# Shaping a minibinder against OpuCA

The binder covers a largely hydrophobic patch, edged with charged side chains, on OpuCA, the carnitine transport ATP-binding protein from Bacillales.

Target sequence: MIEFQNVSKRYDDGTLAVKELTLTVQKGEIFVLIGPSGCGKTTTMKMVNRLIDHTDGKILIDGREIYQFDIYELRRNIGYVLQQIALFPHLTVEENISVVPELLKWPKQKTKDRVTELMEIAGLDPVLRQKKPTELSGGQQQRVGVLRALAADPEVILMDEPFSALDPISRGQLQDDVKRLNDELGKTILFVTHDIEEAMKLGDRIALMRDGKLVVVGTPSEIRASDDPFVLEFTQRGRGEVDA

Starting binder, 74 residues: MTLEEFIELFLEILGNINPDAAEKMKKVISDHVDFDIGELDLEALVESMSDDDELSDYVDLFKIFYDKYLEANQ

Predicted starting complex, target first:
Amino acid sequence: MIEFQNVSKRYDDGTLAVKELTLTVQKGEIFVLIGPSGCGKTTTMKMVNRLIDHTDGKILIDGREIYQFDIYELRRNIGYVLQQIALFPHLTVEENISVVPELLKWPKQKTKDRVTELMEIAGLDPVLRQKKPTELSGGQQQRVGVLRALAADPEVILMDEPFSALDPISRGQLQDDVKRLNDELGKTILFVTHDIEEAMKLGDRIALMRDGKLVVVGTPSEIRASDDPFVLEFTQRGRGEVDA
Amino acid sequence: MTLEEFIELFLEILGNINPDAAEKMKKVISDHVDFDIGELDLEALVESMSDDDELSDYVDLFKIFYDKYLEANQ
């Protein structure tokens, strides 16, 4: 569970990127932040793992304020999905999945068991374990990249527009895979996107932001049923602009 | 995968865990790499980081991955 308590962020240039944000992300849910460019969604996500320091308020993970963790403890509990899912083509599937556990110096048997578990959940055939990315389909490569982000067993996953560079078919397939994987793993995912259709497909709940403020939070059905003029305008625009 | 892409991917993954270590490694690698010819002076890199136990562990893993990268490009 991630909790924002009246959180604000002011940058040195005077920009107030997030304005007294109060929001709770429930344990085990895929929670999507959406909004127009500059609405504060990326800043909000990056404050969770302290890539950006908040100016006011409190951010808690499982009831513990993020500044009560040392930075390595915090980062081990938070996975970050790379914007481009790139694999090391000279490493095997197992070696690619194992990068973060190896950097964390996990025992070899623990890492090996984790790779087995993740490949089984993702539906990747065990014969692929020792193959290299060039021997995989594009969809298999993408699944391996997602498993790499999960390998160190983080409790929280942050995803900042992770699929924005993919073609629509590949994006749709990976969205389905992430949802299916999370039905098994029960991770808490904070997902940032500008794409309303992606939010509706992935999100257990969606938060729409504007000008650093929360406009509405709800399920996909509740967002579609909203009569707020900004919500209607934003959702009718469909696949909006990429937020910087 | 080019040498630059390999280095960038490794450092991006490390940076999500230990951003200070990733930044230090990036600076030292930049002193010992020639991207125009695709060469890295691995021995100089290892020696440059040998005094920091934390960085030494990350460099050891980088060395293993780099050796495999070179084998794949034979």
């Amino acid at each position: 569970m991630i909790e924002f308590q009246n959180v604000s962020k002011r940058y040195d240039d005077g920009t107030l990127a997030v304005k007294e944000l109060t929001l709770t992300v429930q344990k085990g849910e895929i929670f999507v932040l959406i909004g127009p460019s500059g609405c504060g969604k990326t800043t909000t996500m990056k404050m969770v793992n302290r890539l950006i320091d908040h100016t006011d308020g409190k951010i808690l993970i499982d009831g513990r304020e993020i500044y009560q963790f040392d930075i390595y403890e915090l980062r081990r509990n938070i996975g970050y999905v790379l914007q481009q899912i790139a694999l090391f083509p000279h490493l095997t599937v197992e070696e690619n999945i194992s990068v973060v556990p190896e950097l964390l110096k996990w025992p070899k048997q623990k890492t090996k068991d984790r790779v087995t578990e993740l490949m089984e959940i993702a539906g990747l055939d065990p014969v692929l374990r020792q193959k290299k990315p060039t021997e995989l389909s594009g969809g298999q490569q993408q699944r391996v990249g997602v498993l790499r982000a999960l390998a160190a067993d983080p409790e929280v996953i942050l995803m900042d527009e992770p699929f924005s560079a993919l073609d629509p078919i590949s994006r749709g397939q990976l969205q389905d895979d992430v949802k299916r994987l999370n039905d098994e793993l029960g991770k808490t995912i904070l997902f940032v996107t500008h794409d309303i259709e992606e939010a509706m497909k992935l999100g257990d709940r969606i938060a729409l932001m504007r000008d650093g403020k929360l406009v509405v939070v709800g399920t996909p059905s509740e967002i579609r049923a909203s009569d707020d003029p900004f919500v209607l305008e934003f959702t009718q625009r469909g696949r909006g602009e990429v937020d910087a | 995968m080019t040498l630059e892409e390999f280095i960038e991917l490794f450092l991006e993954i490390l940076g999500n865990i230990n951003p200070d270590a990733a930044e230090k490694m990036k600076k030292v690698i930049s002193d010992h790499v020639d991207f125009d010819i695709g060469e890295l002076d691995l021995e100089a890199l290892v020696e440059s980081m040998s005094d920091d136990d934390e960085l030494s562990d990350y460099v050891d893993l980088f060395k293993i991955f780099y050796d495999k990268y070179l084998e794949a490009n034979q």

All structures and binding changes here are computed, not measured. Each round alters the running best, initially the starting binder. Substituted residues are always the binder's, and the residues they touch are the target's.

## The target's His90 loop and Leu103 helix

Round 1 changes Asn18 to Glu and Phe65 to Leu. Asn18 touches Tyr72, while Phe65 lies against Leu91 and Val99 and hydrogen-bonds to His90 through its backbone. Is the result a stronger binder, a weaker one, or unchanged?

Prediction: Weaker. Glu18 keeps Tyr72 and the binder's Phe10 gains Leu103, but Leu65 holds only Leu91. The smaller side chain may underfill its site, though Glu18 could share the blame.

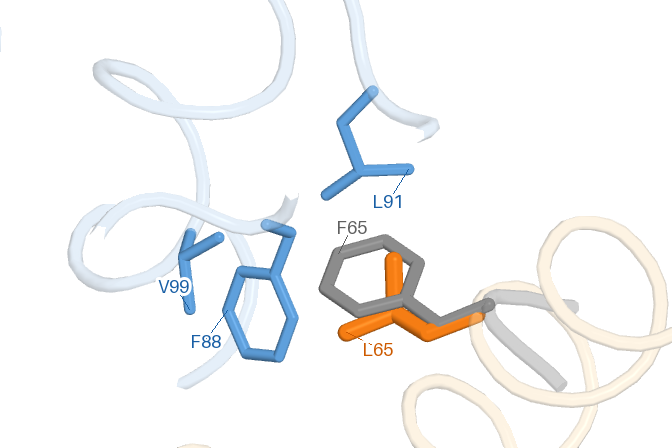
Phe65 to Leu near Phe88, Leu91 and Val99, with the old side chain gray, the new one orange and target residues blue. The close-ups each come from a single predicted structure, whose polar contacts are dashed; a bond that most other predictions lack is treated as absent in the text.

Round 2 changes Phe65 to Tyr alone, at that same site. A colleague expects poorer binding. Do you agree?

Prediction: No, it binds more strongly, and Tyr65 is carried forward. The contacts are unchanged and leave the gain unexplained, though a hydroxyl may suit the nearby polar edge.

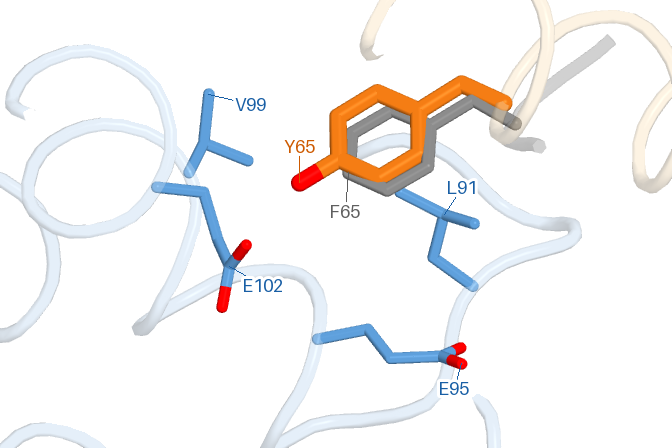
Phe65 to Tyr near Leu91, Glu95, Val99 and Glu102.

Round 3 changes Leu14 to Trp and Ile17 to Glu. Leu14 grazes Leu103, and Ile17 rests on Val100 and Leu103. Would the pair bind any differently from the running best?

Prediction: Yes, far more weakly. No reliable bound arrangement emerges. Burying a charge among hydrophobic residues is probably costly, and tryptophan may crowd the site.

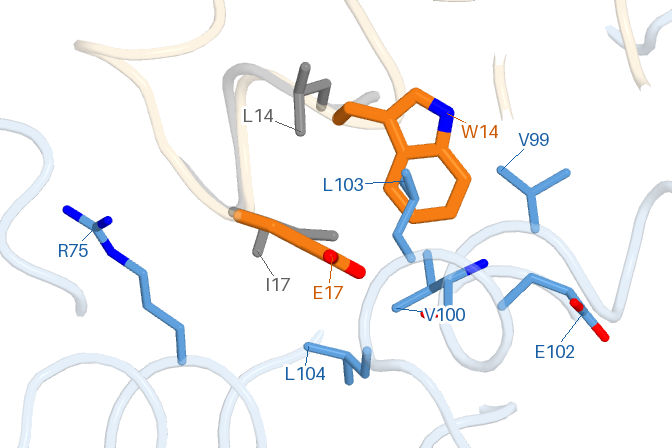
Leu14 to Trp and Ile17 to Glu, overlaid on the earlier design's pose near Val100, Leu103 and Leu104.

Round 4 changes Ile17 to Leu and Leu61 to Phe. Ile17 meets Val100 and Leu103, and Leu61 meets Glu102 and Leu103. Stronger, weaker or no change?

Prediction: Weaker. Leu17 trades Val100 for Arg76 and Leu104, Phe61 adds Lys105, and the binder's Asn18 hydrogen-bonds to Tyr72. These additions do not explain the loss.

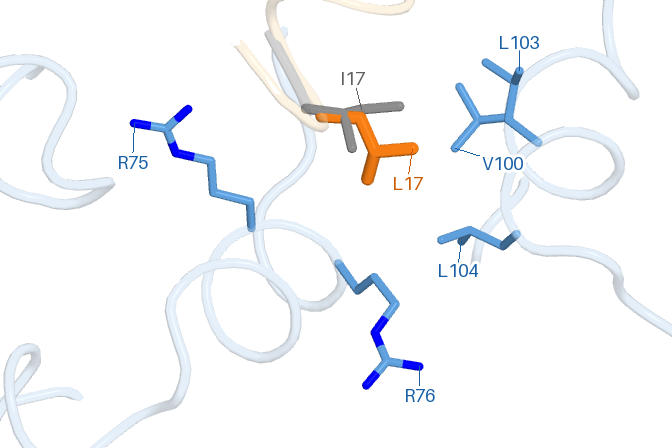
Ile17 to Leu near Arg76, Val100, Leu103 and Leu104.

## The flanks at the target's Tyr80, Leu82 and Glu102

Round 5 changes Asn16, which lies against Tyr80, to Leu. Is my colleague right to expect weaker binding?

Prediction: No, binding is comparable, and the running best stays. Leu16 touches only Tyr80, so its added hydrophobicity apparently finds little use.

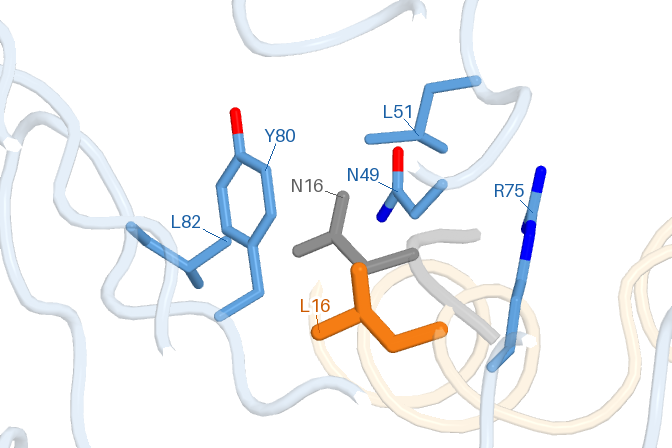
Asn16 to Leu near Leu51, Tyr80 and Leu82.

Round 6 changes Leu14 to Met and Leu61 to Tyr. Both leucines touch Leu103, the first only lightly, and Leu61 also meets Glu102. Does binding shift?

Prediction: Yes, it is much weaker. Met14 makes no lasting contact. Tyr61 adds Lys105 and a hydrogen bond to Glu102's backbone, and the binder's Tyr65 also hydrogen-bonds to Glu102. A ring at 61 has again accompanied a loss, hinting at poor fit, but neither ring is tested alone.

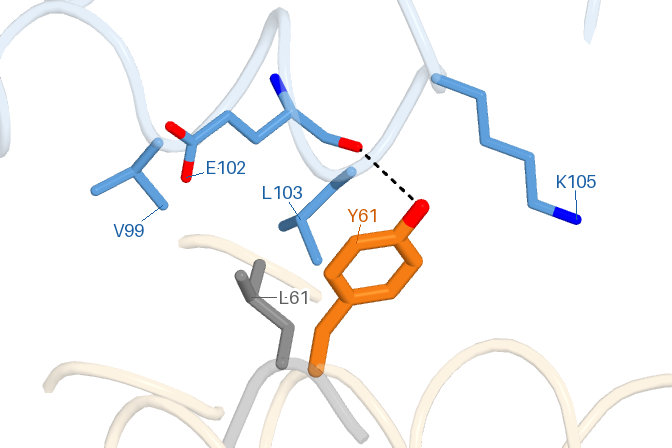
Leu61 to Tyr near Glu102, Leu103 and Lys105.

Round 7 changes Glu12 to Lys and Asn18 to Ser. Glu12 leans on Leu82, and Asn18 brushes Tyr72. Would you class this as stronger, weaker or unchanged?

Prediction: Far weaker, with no dependable placement on the target. The charge reversal may be unfavorable, or Asn18 may help shape the binder's loop.

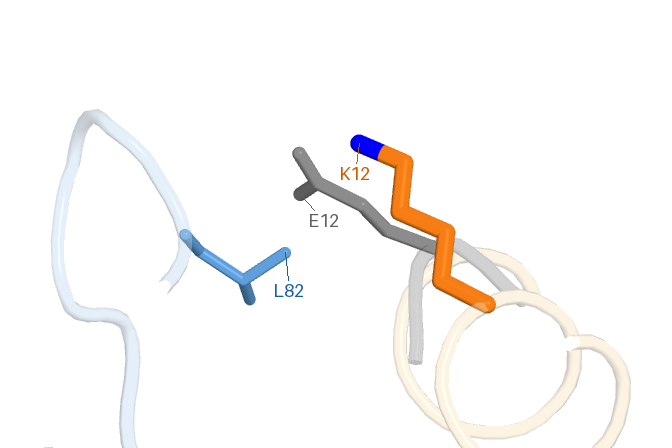
Glu12 to Lys beside Leu82.

Round 8 changes Glu12 to Met and Ile17 to Val, residues that touch Leu82 and the Val100–Leu103 pair, respectively. My colleague suspects a loss. What is your view?

Prediction: Binding is comparable, and neither substitution is kept. Met12 has no persistent partner and Val17 keeps only Val100, suggesting that neither Glu12's charge nor its contact is essential.

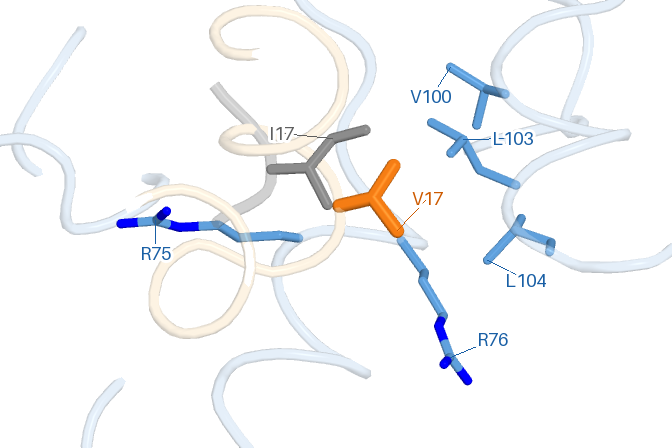
Ile17 to Val near Val100, Leu103 and Leu104.

## The target's Phe88 and its surroundings

Round 9 changes Phe6 to Leu and Tyr69 to Ser. Both old rings touch His90, and Phe6 also meets Phe88. Would binding differ?

Prediction: Yes, it is weaker. Leu6 loses His90, although Ser69 retains it and the binder's Tyr65 gains Phe88. Shrinking both side chains probably leaves His90 less well covered.

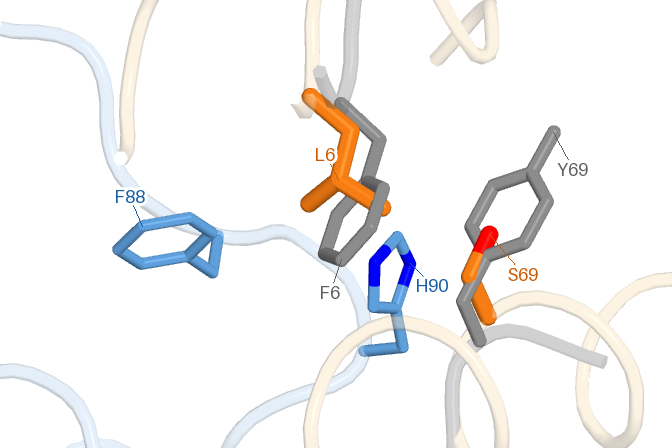
Phe6 to Leu and Tyr69 to Ser near Phe88 and His90.

Round 10 changes Ile13 to Leu and Leu14 to Ile. Ile13 nestles among Phe88, Val99 and Arg148, while Leu14 skims Leu103. Is this a gain, a loss or neither?

Prediction: A large loss. Both positions keep their partners, but their binder neighbors shift: Asn16 leaves Tyr80, Ile17 exchanges Val100 for Leu104, and Gly15's backbone hydrogen-bonds to Arg75. Altered branching may reseat the first helix.

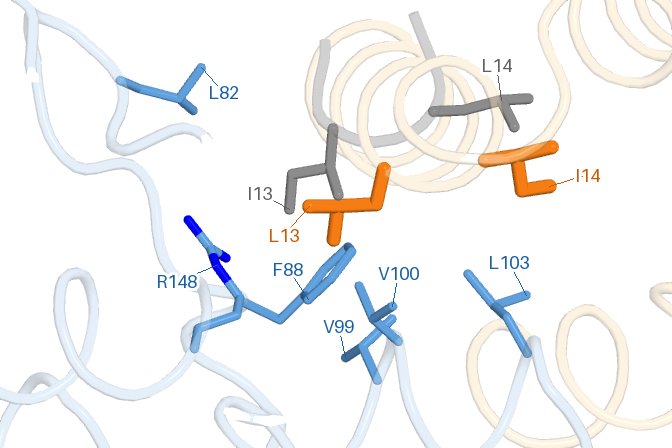
Ile13 to Leu and Leu14 to Ile near Phe88, Val99, Leu103 and Arg148.

Round 11 changes Ile17 to Leu and Tyr69 to Leu. Ile17 sits on Val100 and Leu103, and Tyr69 on His90. Is it true, as my colleague thinks, that this binds more poorly?

Prediction: No, it binds more strongly, and both substitutions are carried forward. Leu69 keeps His90, while Leu17 leaves Val100 and spans Tyr72, Arg76, Leu103 and Leu104. That wider reach may help, which would point to Phe61 as the problem in round 4, but Leu69 could also contribute.

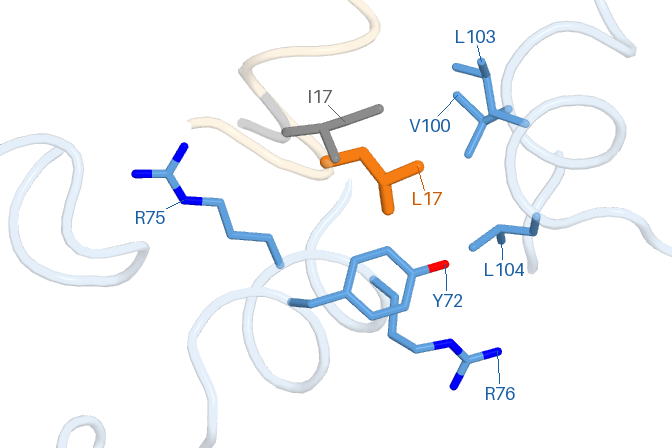
Ile17 to Leu near Tyr72, Arg76, Leu103 and Leu104.

Round 12 changes Ile13 to Gln and Leu14 to Ile. Ile13 contacts Phe88, Val99 and Arg148, and Leu14 now rests on Leu103. Does this alter binding?

Prediction: Yes, it is weaker. Both keep their partners. In the binder, Leu17 gains Val100, Pro19 gains Leu51, and Asp57 stops packing against Lys105. A polar amide may suit the pocket poorly, but Ile14, shared with round 10, is equally suspect.

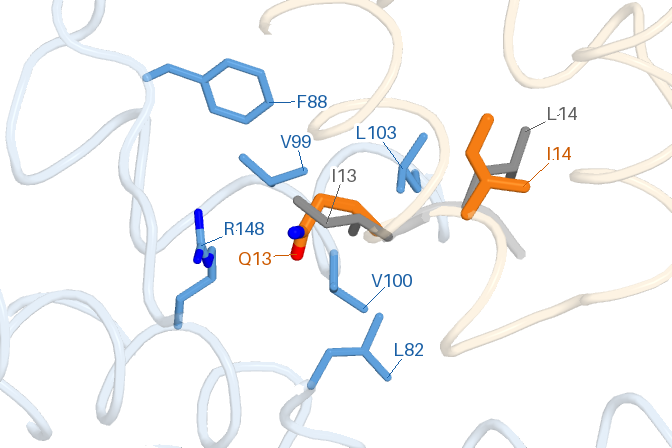
Ile13 to Gln and Leu14 to Ile near Phe88, Val99, Leu103 and Arg148.

## Across the patch, from the target's Leu51 to Lys105

Round 13 changes Asn16 to Leu and Leu42 to Ile. Asn16 touches Tyr80, and Leu42 has no regular target contact. Stronger, weaker or the same?

Prediction: Stronger, and both are carried forward. Leu16 now reaches Leu51, Tyr80 and Leu82, while Ile42 stays off the interface. Since Leu16 was neutral in round 5, it may need Leu17 or Leu69 to seat well, or Ile42 may act through the binder's fold.

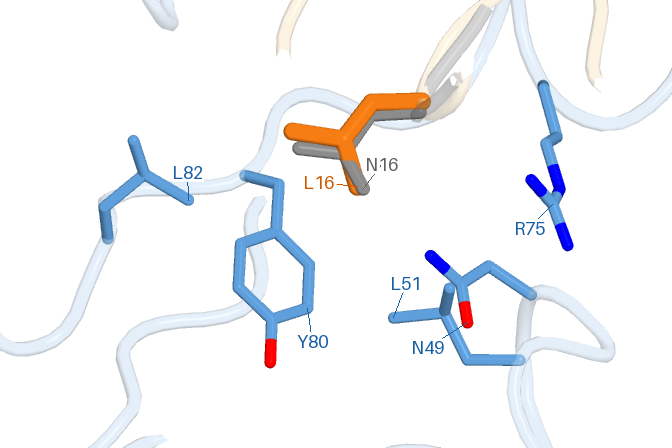
Asn16 to Leu near Leu51, Tyr80 and Leu82.

Round 14 changes Glu12 to Pro and Leu17 to Val. Glu12 touches Leu82, and Leu17 meets Arg76, Leu103 and Leu104. My colleague anticipates weaker binding. Do you?

Prediction: Your colleague's guess matches, and the loss is large. Pro12 only grazes Leu82, Val17 loses Arg76, and the binder's Asp57 swaps its salt bridge and packing with Lys105 for a backbone hydrogen bond. Proline probably distorts the helix, though valine's shorter reach may also matter.

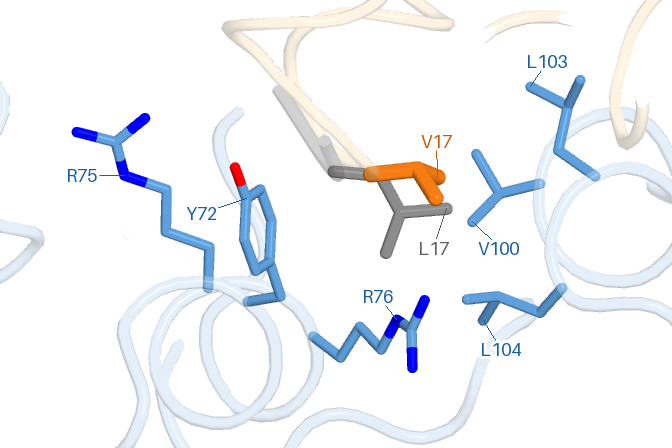
Leu17 to Val near Arg76, Leu103 and Leu104.

Round 15 changes Phe10 to Gln and Tyr65 to Arg. Phe10 lies on Phe88, while Tyr65 covers Leu91 and Val99 and hydrogen-bonds to His90 through its backbone. Would binding change?

Prediction: Yes, it weakens. Gln10 keeps Phe88. Arg65 loses Leu91 but adds a salt bridge to Glu102 and a hydrogen bond to Val99's backbone. The binder's Met1 gains Phe88, and its Leu9 loses Leu87. The new polar bonds apparently cannot replace two aromatic rings.

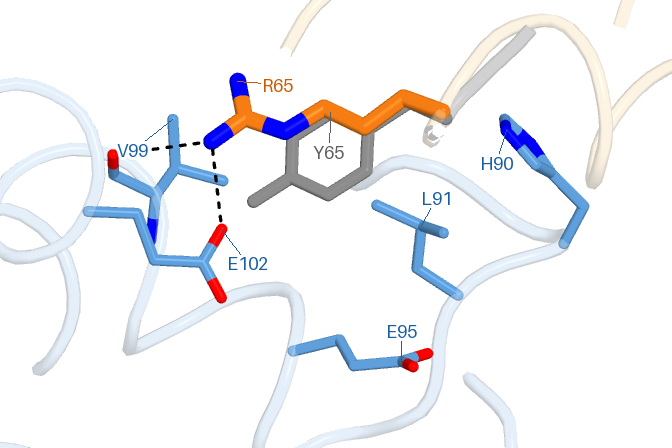
Tyr65 to Arg near His90, Leu91, Val99 and Glu102.

Round 16 changes Gly15 to Ser and Leu61 to Ile. Gly15's backbone hydrogen-bonds to Arg75, and Leu61 touches Glu102 and Leu103. Is binding stronger, weaker or unchanged?

Prediction: About unchanged, so neither is kept. These contacts persist, and the binder's Leu17 adds Val100. A backbone bond needs no particular side chain, and isoleucine matches leucine's size, which may explain the tolerance.

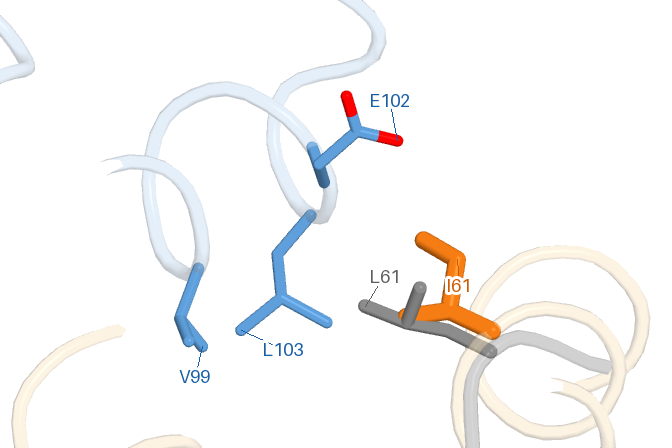
Leu61 to Ile near Val99, Glu102 and Leu103.

Round 17 changes Phe10, which rests on Phe88, to Tyr. My colleague expects a drop. Is that your opinion?

Prediction: No, binding is comparable, and Phe10 stays. Tyr10 keeps the Phe88 contact, and its hydroxyl seems to add little.

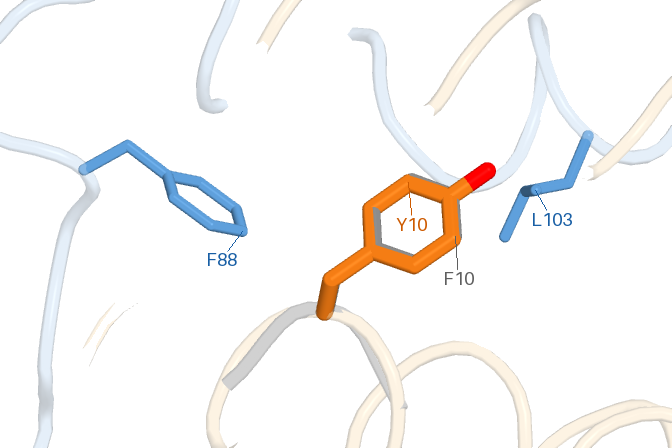
Phe10 to Tyr near Phe88 and Leu103.

## The whole interface

The overall best comes from round 13 and carries Leu16, Leu17, Ile42, Tyr65 and Leu69. It is predicted to bind far more strongly than the start, with a confidently modelled interface.

Final binder: MTLEEFIELFLEILGLLNPDAAEKMKKVISDHVDFDIGELDIEALVESMSDDDELSDYVDLFKIYYDKLLEANQ

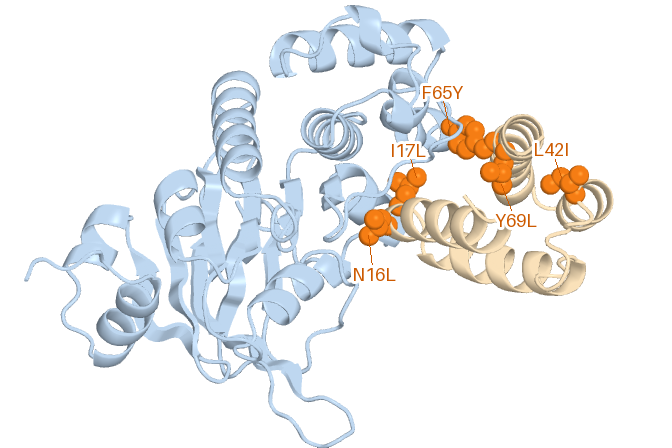
The final complex, with the target pale blue, the binder pale orange and side chains that differ from the start as orange spheres.

The predictions favor a hydrophobic first helix, with the binder's Phe6, Leu9, Phe10 and Ile13 around the target's Phe88, Leu14 and Leu17 against its Leu103, and Leu16 reaching its Leu51, Tyr80 and Leu82. On the binder's fourth helix, they favor tyrosine at 65, the only gain traced to a single substitution, with a medium aliphatic side chain at 61 and leucine at 69. The binder's Asp57 and Lys68 form salt bridges with the target's Lys105 and Glu95, though neither is varied.

Mostly on the evidence of paired substitutions, the predictions argue against charge at 17, lysine or proline at 12, rings at 61, replacing Ile13 or Leu14, and giving up the rings at 6 or 65. They favor well-fitted hydrophobic contact over extra hydrogen bonds.